User: The target is a putative pre-16S rRNA nuclease from the Patescibacteria group: MNILGIDYGTKNIGLAINNDTEIAFPFRSISAGENAVEEIKDVCDEEMIDEIVLGMPTKMNRSQGTLAEEIKEFAEKLKEEINLPLEFEDELLSSEMTKKMMEDYSGKYDKDAVEAAVILQTFLDKNV

The starting antibody Fv, numbered sequentially along each chain, is: VH: QVQLQQSGAELVKPGASVKLSCKASGYNFTLYDMYWVKQRPGQGLEWIGEIDPGDGETNFNEKFKSKATLTVDKSSSTAYMQLSSLTSEDSAVYYCTRGNPRNYWGQGTLVTVSA VL: DIQMTQSPASLSVSVGETVTITCRASENILMFLAWYQQKQGKSPQLLVYAASKLLDGVPSRFSGSGSGTQYSLKINSLQSEDFGSYYCQHALRNSLTFGGGTKLEIK

A model of the two together, with the target as the first chain:
């Protein structure tokens, strides 16, 4: 099963894929502009994605409430344009793998793609 | 079907520059980094650098930072690598390759630097 | 920068034998490792990604394994078409590195 992990941001969107493994792979980031949904669709087609996991902040301060609304709106656009199952991931796990991704890559690699990989890895760890 | 079509072989003199091309098709060109790799005869593969076709950002192997220049033309889905101040050490086959997770490779371009 | 140390550098073997090629990374690369096959005069071809996943169409006699800093490519029951060069690659960072290669020759 090929799963796309998404870390939504107002400027940049991080993408990660698992390539039919239990390990999340940072893929890349894209701009959060008007072409984002189309670009994600292109990734889903090229990488033969079966399911989307979208990060959702639930234990956030008050400034995160607007982001959660943007994420929900983004999810609806994804559902409309990309006919794939979509799940929210709202509780990041502090697993050994996710800790190592954050420690080893967060200053050296595309930060948004790494954050998407943490989201996807959390989902994979919960559903193994 | 993903394809990377590279430009033809080059025979050039020391001190000259050469510009190699890699035309991509069968996927969204702007969503996958383009990588360039050098292989001298009988030698292994050596990473040169990468370019993000979406925004033109590049990263280089330090060894090639002053040797190679990477550019793209989004409208033609073509990546370019220019090699400057050529020496005999630059004689090699040069490949373009589409980035992770499933890499696709061009057929290679032979560059021969000869007096 | 991550260094990839590949061994052996060359190997002479017969059809039907089983071969193992190893690749060591200078730091933990978290299974982000690829294996390539290159036949003489051809471009490299991806065989294995994510350390252990075979690309579609790659024969099941190939298998990748490993974790952390140690990885292996195994070829069971070699066929005549398997001779050539093999490379490992760290496939995650923007500074991609290849192993030195393994030339697999017919004995």
């Amino acid at each position: 099963m090929n799963i796309l992990g998404i870390d939504y941001g107002t400027k940049n969107i991080g993408l990660a894929i698992n390539n039919d493994t239990e390990i999340a792979f940072p893929f890349r980031s894209i701009s959060a502009g008007e072409n984002a949904v189309e670009e994600i669709k292109d990734v889903c087609d090229e990488e033969m994605i079966d399911e989307i996991v979208l990060g959702m902040p639930t234990k956030m301060n008050r400034s995160q409430g607007t982001l959660a609304e943007e994420i929900k709106e983004f999810a609806e656009k994804l559902k409309e344009e990309i006919n794939l199952p979509l799940e929210f991931e709202d509780e990041l796990l502090s697993s050994e793998m996710t800790k190592k991704m954050m420690e080893d890559y967060s200053g050296k690699y595309d930060k948004d793609a790494v954050e998407a990989a943490v989201i996807l890895q959390t989902f994979l760890d919960k559903n193994v | 079907q993903v394809q990377l079509q590279q430009s033809g072989a080059e025979l050039v003199k020391p001190g000259a520059s050469v510009k190699l091309s890699c035309k991509a098709s069968g996927y969204n060109f702007t969503l996958y980094d383009m990588y360039w790799v050098k292989q001298r005869p009988g030698q292994g593969l050596e990473w040169i650098g990468e370019i993000d076709p979406g925004d033109g950002e590049t990263n280089f192997n330090e060894k090639f930072k002053s040797k190679a220049t990477l550019t793209v033309d989004k409208s033609s889905s073509t990546a370019y690598m220019q090699l400057s101040s050529l020496t005999s050490e630059d004689s090699a086959v040069y490949y373009c390759t589409r980035g992770n997770p499933r890499n696709y490779w061009g057929q290679g371009t032979l560059v021969t630097v000869s007096a | 920068d991550i260094q990839m140390t590949q061994s052996p550098a060359s190997l002479s073997v017969s059809v039907g034998e089983t071969v193992t090629i190893t690749c060591r990374a200078s730091e933990n690369i978290l299974m982000f490792l690829a294996w390539y096959q290159q036949k003489q005069g051809k471009s490299p071809q991806l065989l294995v990604y994510a350390a252990s996943k075979l690309l579609d169409g790659v024969p099941s006699r190939f298998s990748g394994s490993g974790s952390g800093t140690q990885y292996s490519l195994k070829i069971n029951s070699l066929q005549s078409e398997d001779f050539g060069s093999y490379y490992c690659q760290h496939a995650l960072r923007n500074s991609l590195t290849f192993g030195g290669g393994t030339k697999l020759e017919i004995k």

Model: All structures and binding changes here are computed predictions, not measurements.

User: Say we put VL Asn28Tyr + VL Phe32Asp into the binder. Gain, loss, or no real change?

Model: A large predicted loss. VL Phe32 lies against target Phe25, Pro26 and Tyr105, whereas aspartate keeps only Phe25, and the binder shifts. VL Tyr28 makes fuller contact with target Lys100. A charge beside nonpolar rings may be costly, though neither swap is tested alone.

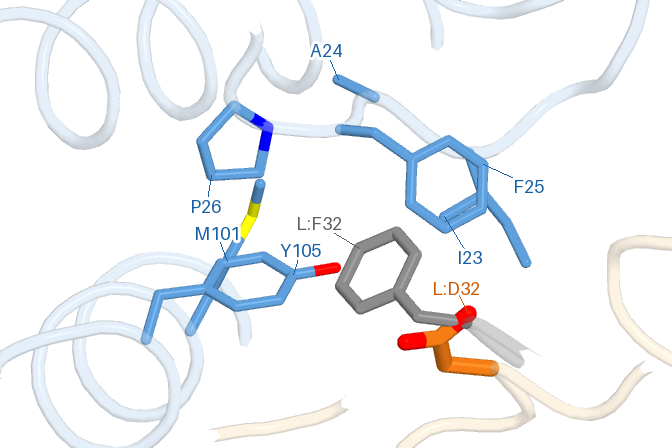
VL Phe32Asp near target Phe25, Pro26 and Tyr105, with the old side chain gray, the new orange and target residues blue. Only one of the repeated predictions is pictured each time, with dashes for its possible hydrogen bonds; the description keeps to bonds found in a majority of the models.

User: How does VH Tyr27Glu + VH Asn28Ile affect recognition?

Model: Predicted recognition suffers badly. VH Asn28 hydrogen-bonds to target Asp42, which isoleucine's side chain cannot do. VH Tyr27 grazes target Glu46, which might repel a glutamate. Both reasons are inferences, since this candidate cannot be placed reliably.

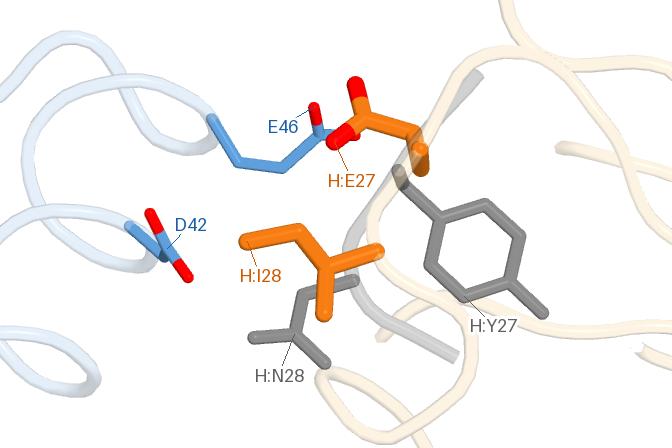
VH Tyr27Glu + VH Asn28Ile, overlaid on the earlier pose, near target Asp42 and Glu46.

User: Report the expected outcome of VH Asp52Pro + VH Arg102Gly.

Model: Likely severely impaired. VH Asp52 forms a salt bridge with target Arg28, while VH Arg102 pairs with target Glu47 and hydrogen-bonds to the Glu46 backbone. Neither replacement holds a contact. VH Pro101 also loses target Ile17, Asn19 and Glu47, although VH Leu31 picks up Asp42.

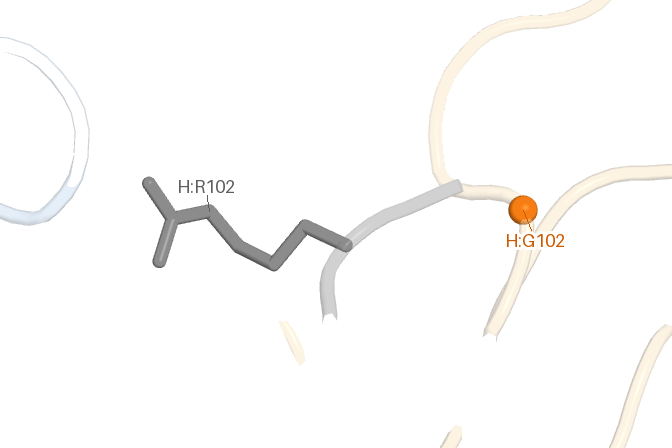
VH Arg102Gly, with the old binder overlaid on the new pose.

User: Would VL Ile29Ser + VL Arg93Leu hurt binding?

Model: Yes, it's predicted to hurt. VL position 29 skims target Tyr105 either way. VL Arg93 only brushes target Lys108 and Tyr109, while leucine settles against Pro26 and Tyr109, so the contacts don't explain the decline.

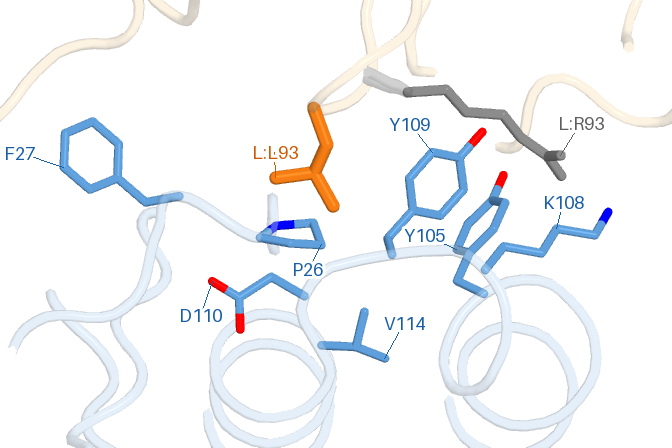
VL Arg93Leu near target Pro26, Lys108 and Tyr109.

User: True or false: VH Tyr32Ser + VL Met31Lys would outperform the starting design.

Model: False, it's expected to fall far short, and no reliable binding arrangement emerges. VH Tyr32 rests on target Phe27, Glu46 and Glu47 and hydrogen-bonds to Glu47; serine is probably too short to substitute. The VL swap also puts a charge where methionine grazes target Ile23.

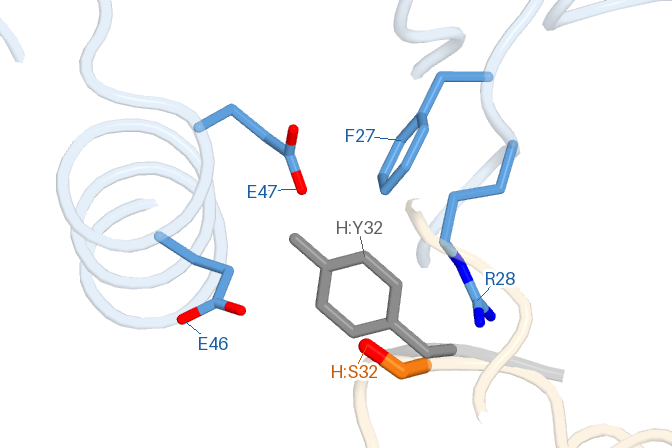
VH Tyr32Ser, overlaid on the earlier pose, near target Phe27, Glu46 and Glu47.

User: Is VL Leu30Gly + VL Leu92Ile tighter or looser?

Model: Tighter, by prediction, so both swaps carry forward. VL Gly30 gives up leucine's contact with target Tyr105, while VL Ile92 keeps Tyr105 and Tyr109 and adds Lys108. VL Tyr49 gains a hydrogen bond to the target Asn19 backbone, and VH Leu31 now leans on target Arg28. VH Arg102 loses its salt bridge, and VL Phe32 loses target Pro26. The reshaped loops may simply fit better overall.

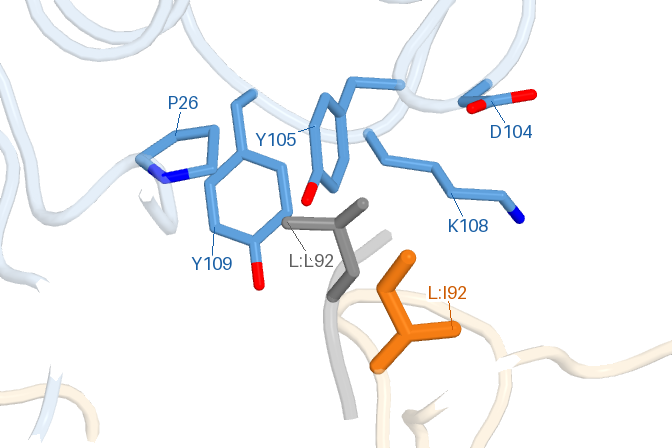
VL Leu92Ile near target Tyr105, Lys108 and Tyr109.

User: Say we add VH Leu31Tyr + VH Pro101Asn. Gain, loss, or no change?

Model: A heavy predicted loss, with no dependable placement. VH Leu31 sits against target Arg28 and Glu39, with a backbone hydrogen bond to Arg28, and VH Pro101 meets target Ile17 and Asn19. Tyrosine may crowd its site, and losing proline may loosen the loop.

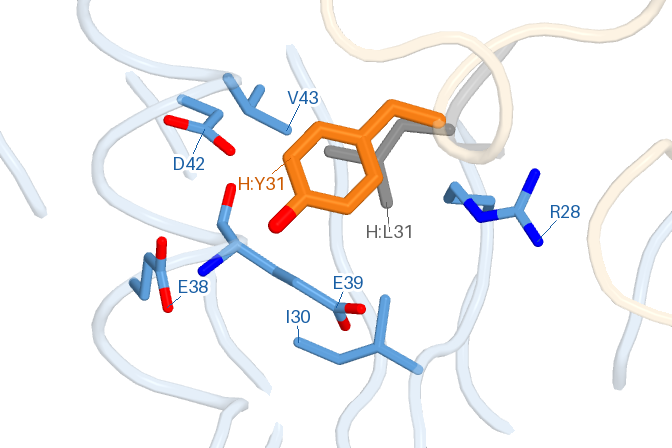
VH Leu31Tyr, overlaid on the earlier pose, near target Arg28 and Glu39.

User: What does VH Tyr27Gly + VL Met31Ile do to recognition?

Model: Modelled recognition suffers greatly. VL Ile31 keeps target Ile23 and adds Phe25, and VH Arg102 regains its salt bridge, but VH Arg98 stops packing against target Glu46. VH position 27 hardly reaches Glu46 either way, so its tyrosine may matter by supporting the loop.

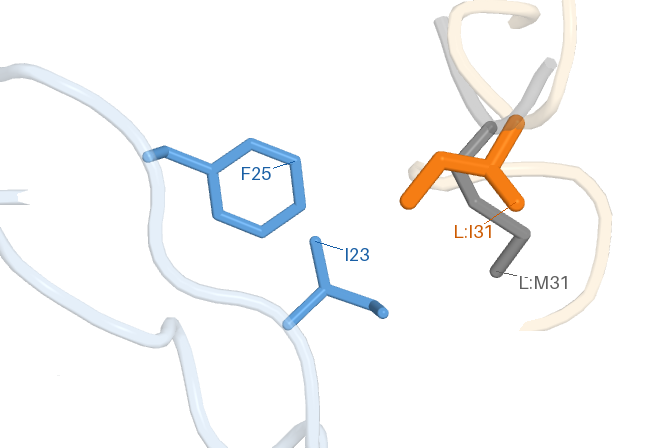
VL Met31Ile near target Ile23 and Phe25.

User: Give the expected outcome of VH Tyr27Ser + VH Leu31Met against the best design so far.

Model: Likely much weaker. VH Met31 retains leucine's contacts and adds target Ile30, and VH Ser27 still grazes target Glu46. Yet VH Arg98 again loses its packing there, consistent with a supporting role for VH Tyr27, though methionine could share the blame.

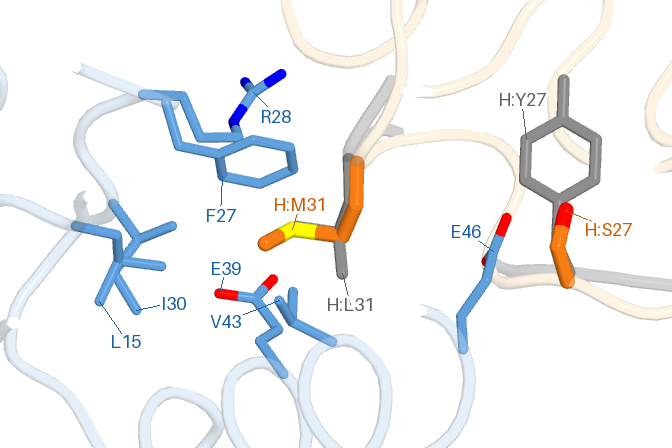
VH Tyr27Ser + VH Leu31Met near target Arg28, Ile30, Glu39 and Glu46.

User: Would VH Asn28Ile + VH Leu31Ser hurt how the binder sticks?

Model: Yes, it's predicted to hurt badly, leaving the binder's position uncertain. Isoleucine cannot reproduce the hydrogen bond from VH Asn28 to target Asp42, and serine probably covers less of target Arg28 and Glu39 than leucine does.

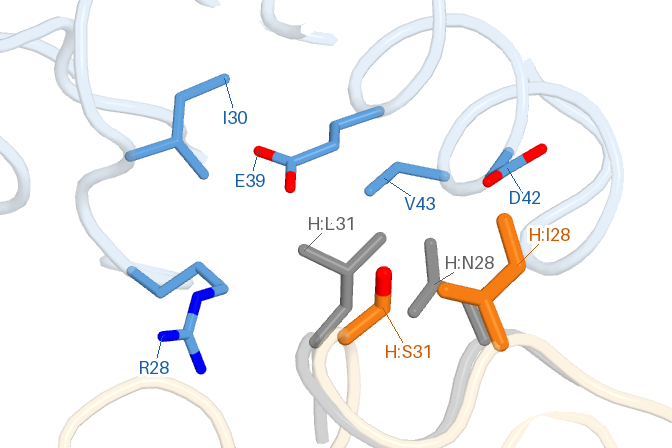
VH Asn28Ile + VH Leu31Ser, overlaid on the earlier pose, near target Arg28, Glu39 and Asp42.

User: True or false: VH Leu31Phe + VL Arg93Lys would beat the best design so far.

Model: False, its computed binding is far worse. VH Phe31 keeps target Arg28 but trades Glu39 for Asp42 and Val43. VH Asn28 loses its hold on target Asp42, and VH Arg98 its packing on Glu46, suggesting the ring displaces its neighbours. VL Lys93 drops target Lys108 but keeps Tyr109, adding a backbone hydrogen bond.

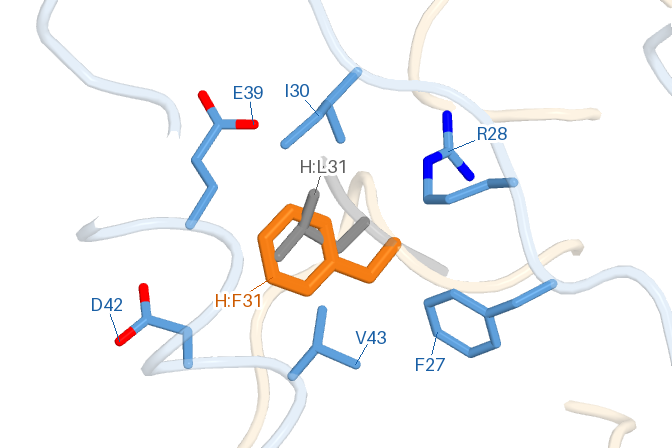
VH Leu31Phe near target Arg28, Glu39, Asp42 and Val43.

User: Does VL Ala91Leu + VL Ser95Pro make a tighter or looser binder?

Model: Tighter in the prediction, and both swaps stay. Neither original residue holds a contact; VL Leu91 merely brushes target Lys108 and Tyr109, and VL Pro95 has no lasting partner. Elsewhere, VH Glu50 gains a salt bridge to target Lys108, VH Asn100 hydrogen-bonds to Tyr109, and VH Arg102 pairs with Glu47 again. VL Tyr49 loses its hydrogen bond, and VL Ile92 releases target Lys108 and Tyr109. The benefit looks indirect, perhaps from a bulkier, stiffer loop.

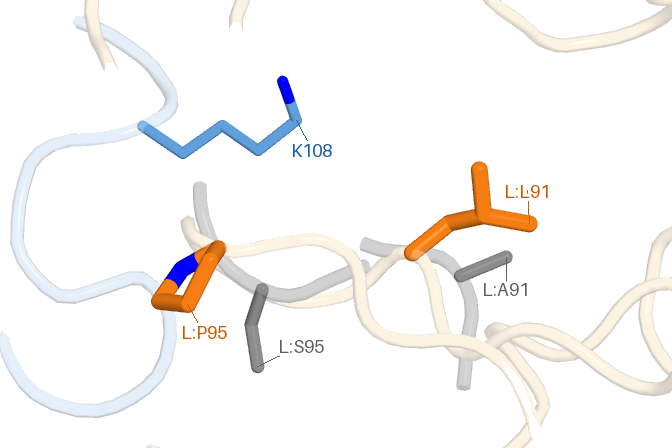
VL Ala91Leu + VL Ser95Pro near target Lys108.

User: Suppose we introduce VL Ile92Ala + VL Arg93Gly. Gain, loss, or neither?

Model: A large expected loss. VL Ile92 presses on target Tyr105, while VL Arg93 lies along Tyr105 and Ser106 and hydrogen-bonds to the Asp104 backbone. The replacements only skim target Lys108, apparently too small to hold this patch.

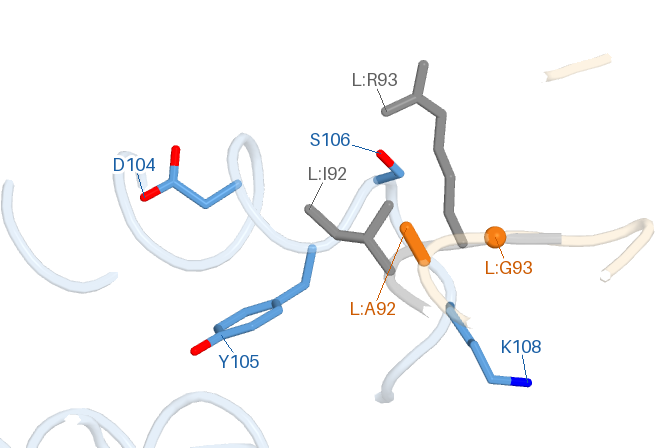
VL Ile92Ala + VL Arg93Gly near target Asp104, Tyr105, Ser106 and Lys108.

User: How would recognition respond to VH Gly26Tyr + VH Asp52Trp?

Model: It's predicted to suffer. VH position 26 stays marginal beside target Glu46. VH Trp52 lies against target Arg28 in place of aspartate's salt bridge. VH Asp33 takes over that pairing, but VH Leu31 loses its packing on the arginine. Bulk seems a poor substitute for the original charge.

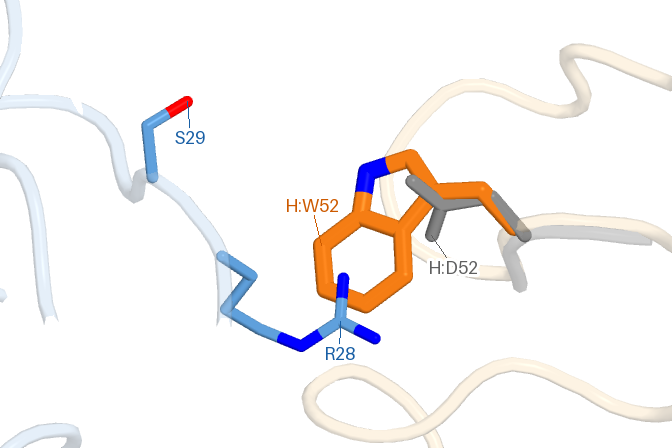
VH Asp52Trp near target Arg28 and Ser29.

User: Report the expected outcome of VL Leu91Val + VL Ile92Val.

Model: Likely impaired. VL position 91 still brushes target Lys108 and Tyr109, but VL Val92 only grazes Tyr105. VL Arg93 loses its packing on target Tyr105 and Ser106, and VH Asn100 its bond to Tyr109, although VH Tyr35 gains a hydrogen bond to Lys108. Valines may leave this region underfilled.

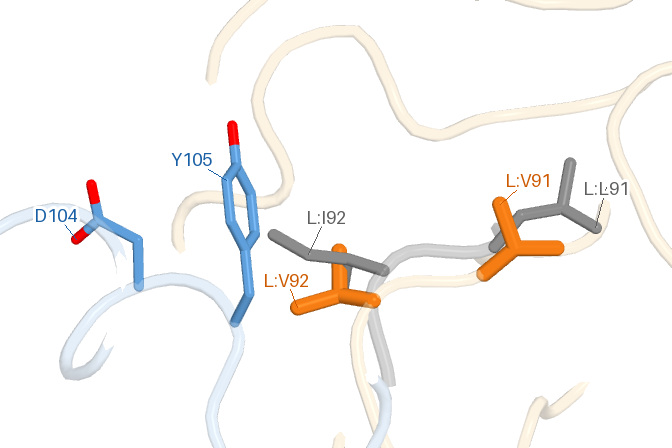
VL Leu91Val + VL Ile92Val near target Asp104 and Tyr105.

User: Would VH Gly54Ser + VL Phe32Thr hurt binding?

Model: No, it's predicted to help, and both swaps are kept. Where glycine has no stable contact, VH Ser54 hydrogen-bonds to target Arg28. VL Thr32 gives up target Pro26 but retains Phe25 and Tyr105, so a ring appears unnecessary there. VL Ile92 also gains target Asp104. Neither swap can be credited alone.

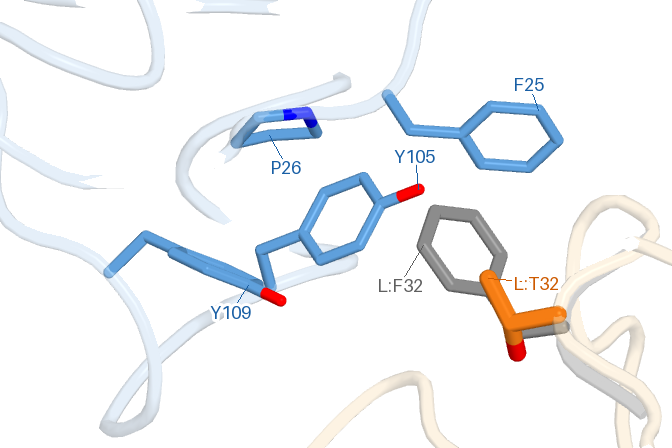
VL Phe32Thr near target Phe25, Pro26 and Tyr105.

User: Which candidate is best overall?

Model: The one carrying VH Gly54Ser + VL Leu30Gly + VL Phe32Thr + VL Ala91Leu + VL Leu92Ile + VL Ser95Pro. It has a confidently modelled interface and is predicted to bind far better than the start: VH: QVQLQQSGAELVKPGASVKLSCKASGYNFTLYDMYWVKQRPGQGLEWIGEIDPSDGETNFNEKFKSKATLTVDKSSSTAYMQLSSLTSEDSAVYYCTRGNPRNYWGQGTLVTVSA VL: DIQMTQSPASLSVSVGETVTITCRASENIGMTLAWYQQKQGKSPQLLVYAASKLLDGVPSRFSGSGSGTQYSLKINSLQSEDFGSYYCQHLIRNPLTFGGGTKLEIK

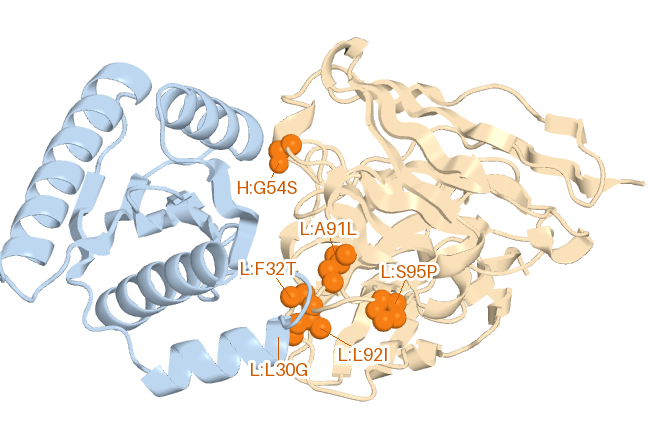
The final complex, with the target pale blue, the binder pale orange and side chains that differ from the start as orange spheres.

User: What does this target want from a binder?

Model: The predictions favor matched charges: VH Arg98 and Arg102 against target Glu46 and Glu47, VH Asp52 and Glu50 against target Arg28 and Lys108, and VL Lys53 against target Asp20. They also favor hydrogen-bonding side chains at VH Asn28, Ser54 and Asn100, with VH Leu31 and Tyr32 providing packing and VH Tyr27 possibly supporting their loop.

Around target Phe25 and Tyr105, they favor an uncharged VL Thr32, a branched, hydrophobic VL Ile92 and a long VL Arg93, flanked by VL Leu91 and Pro95.

They disfavor removing salt-bridge partners, altering VH positions 27, 28, 31 or 32, putting an acid at VL position 32, or shrinking VL positions 91 to 93. Since every swap comes paired with another, each single-position preference remains an inference.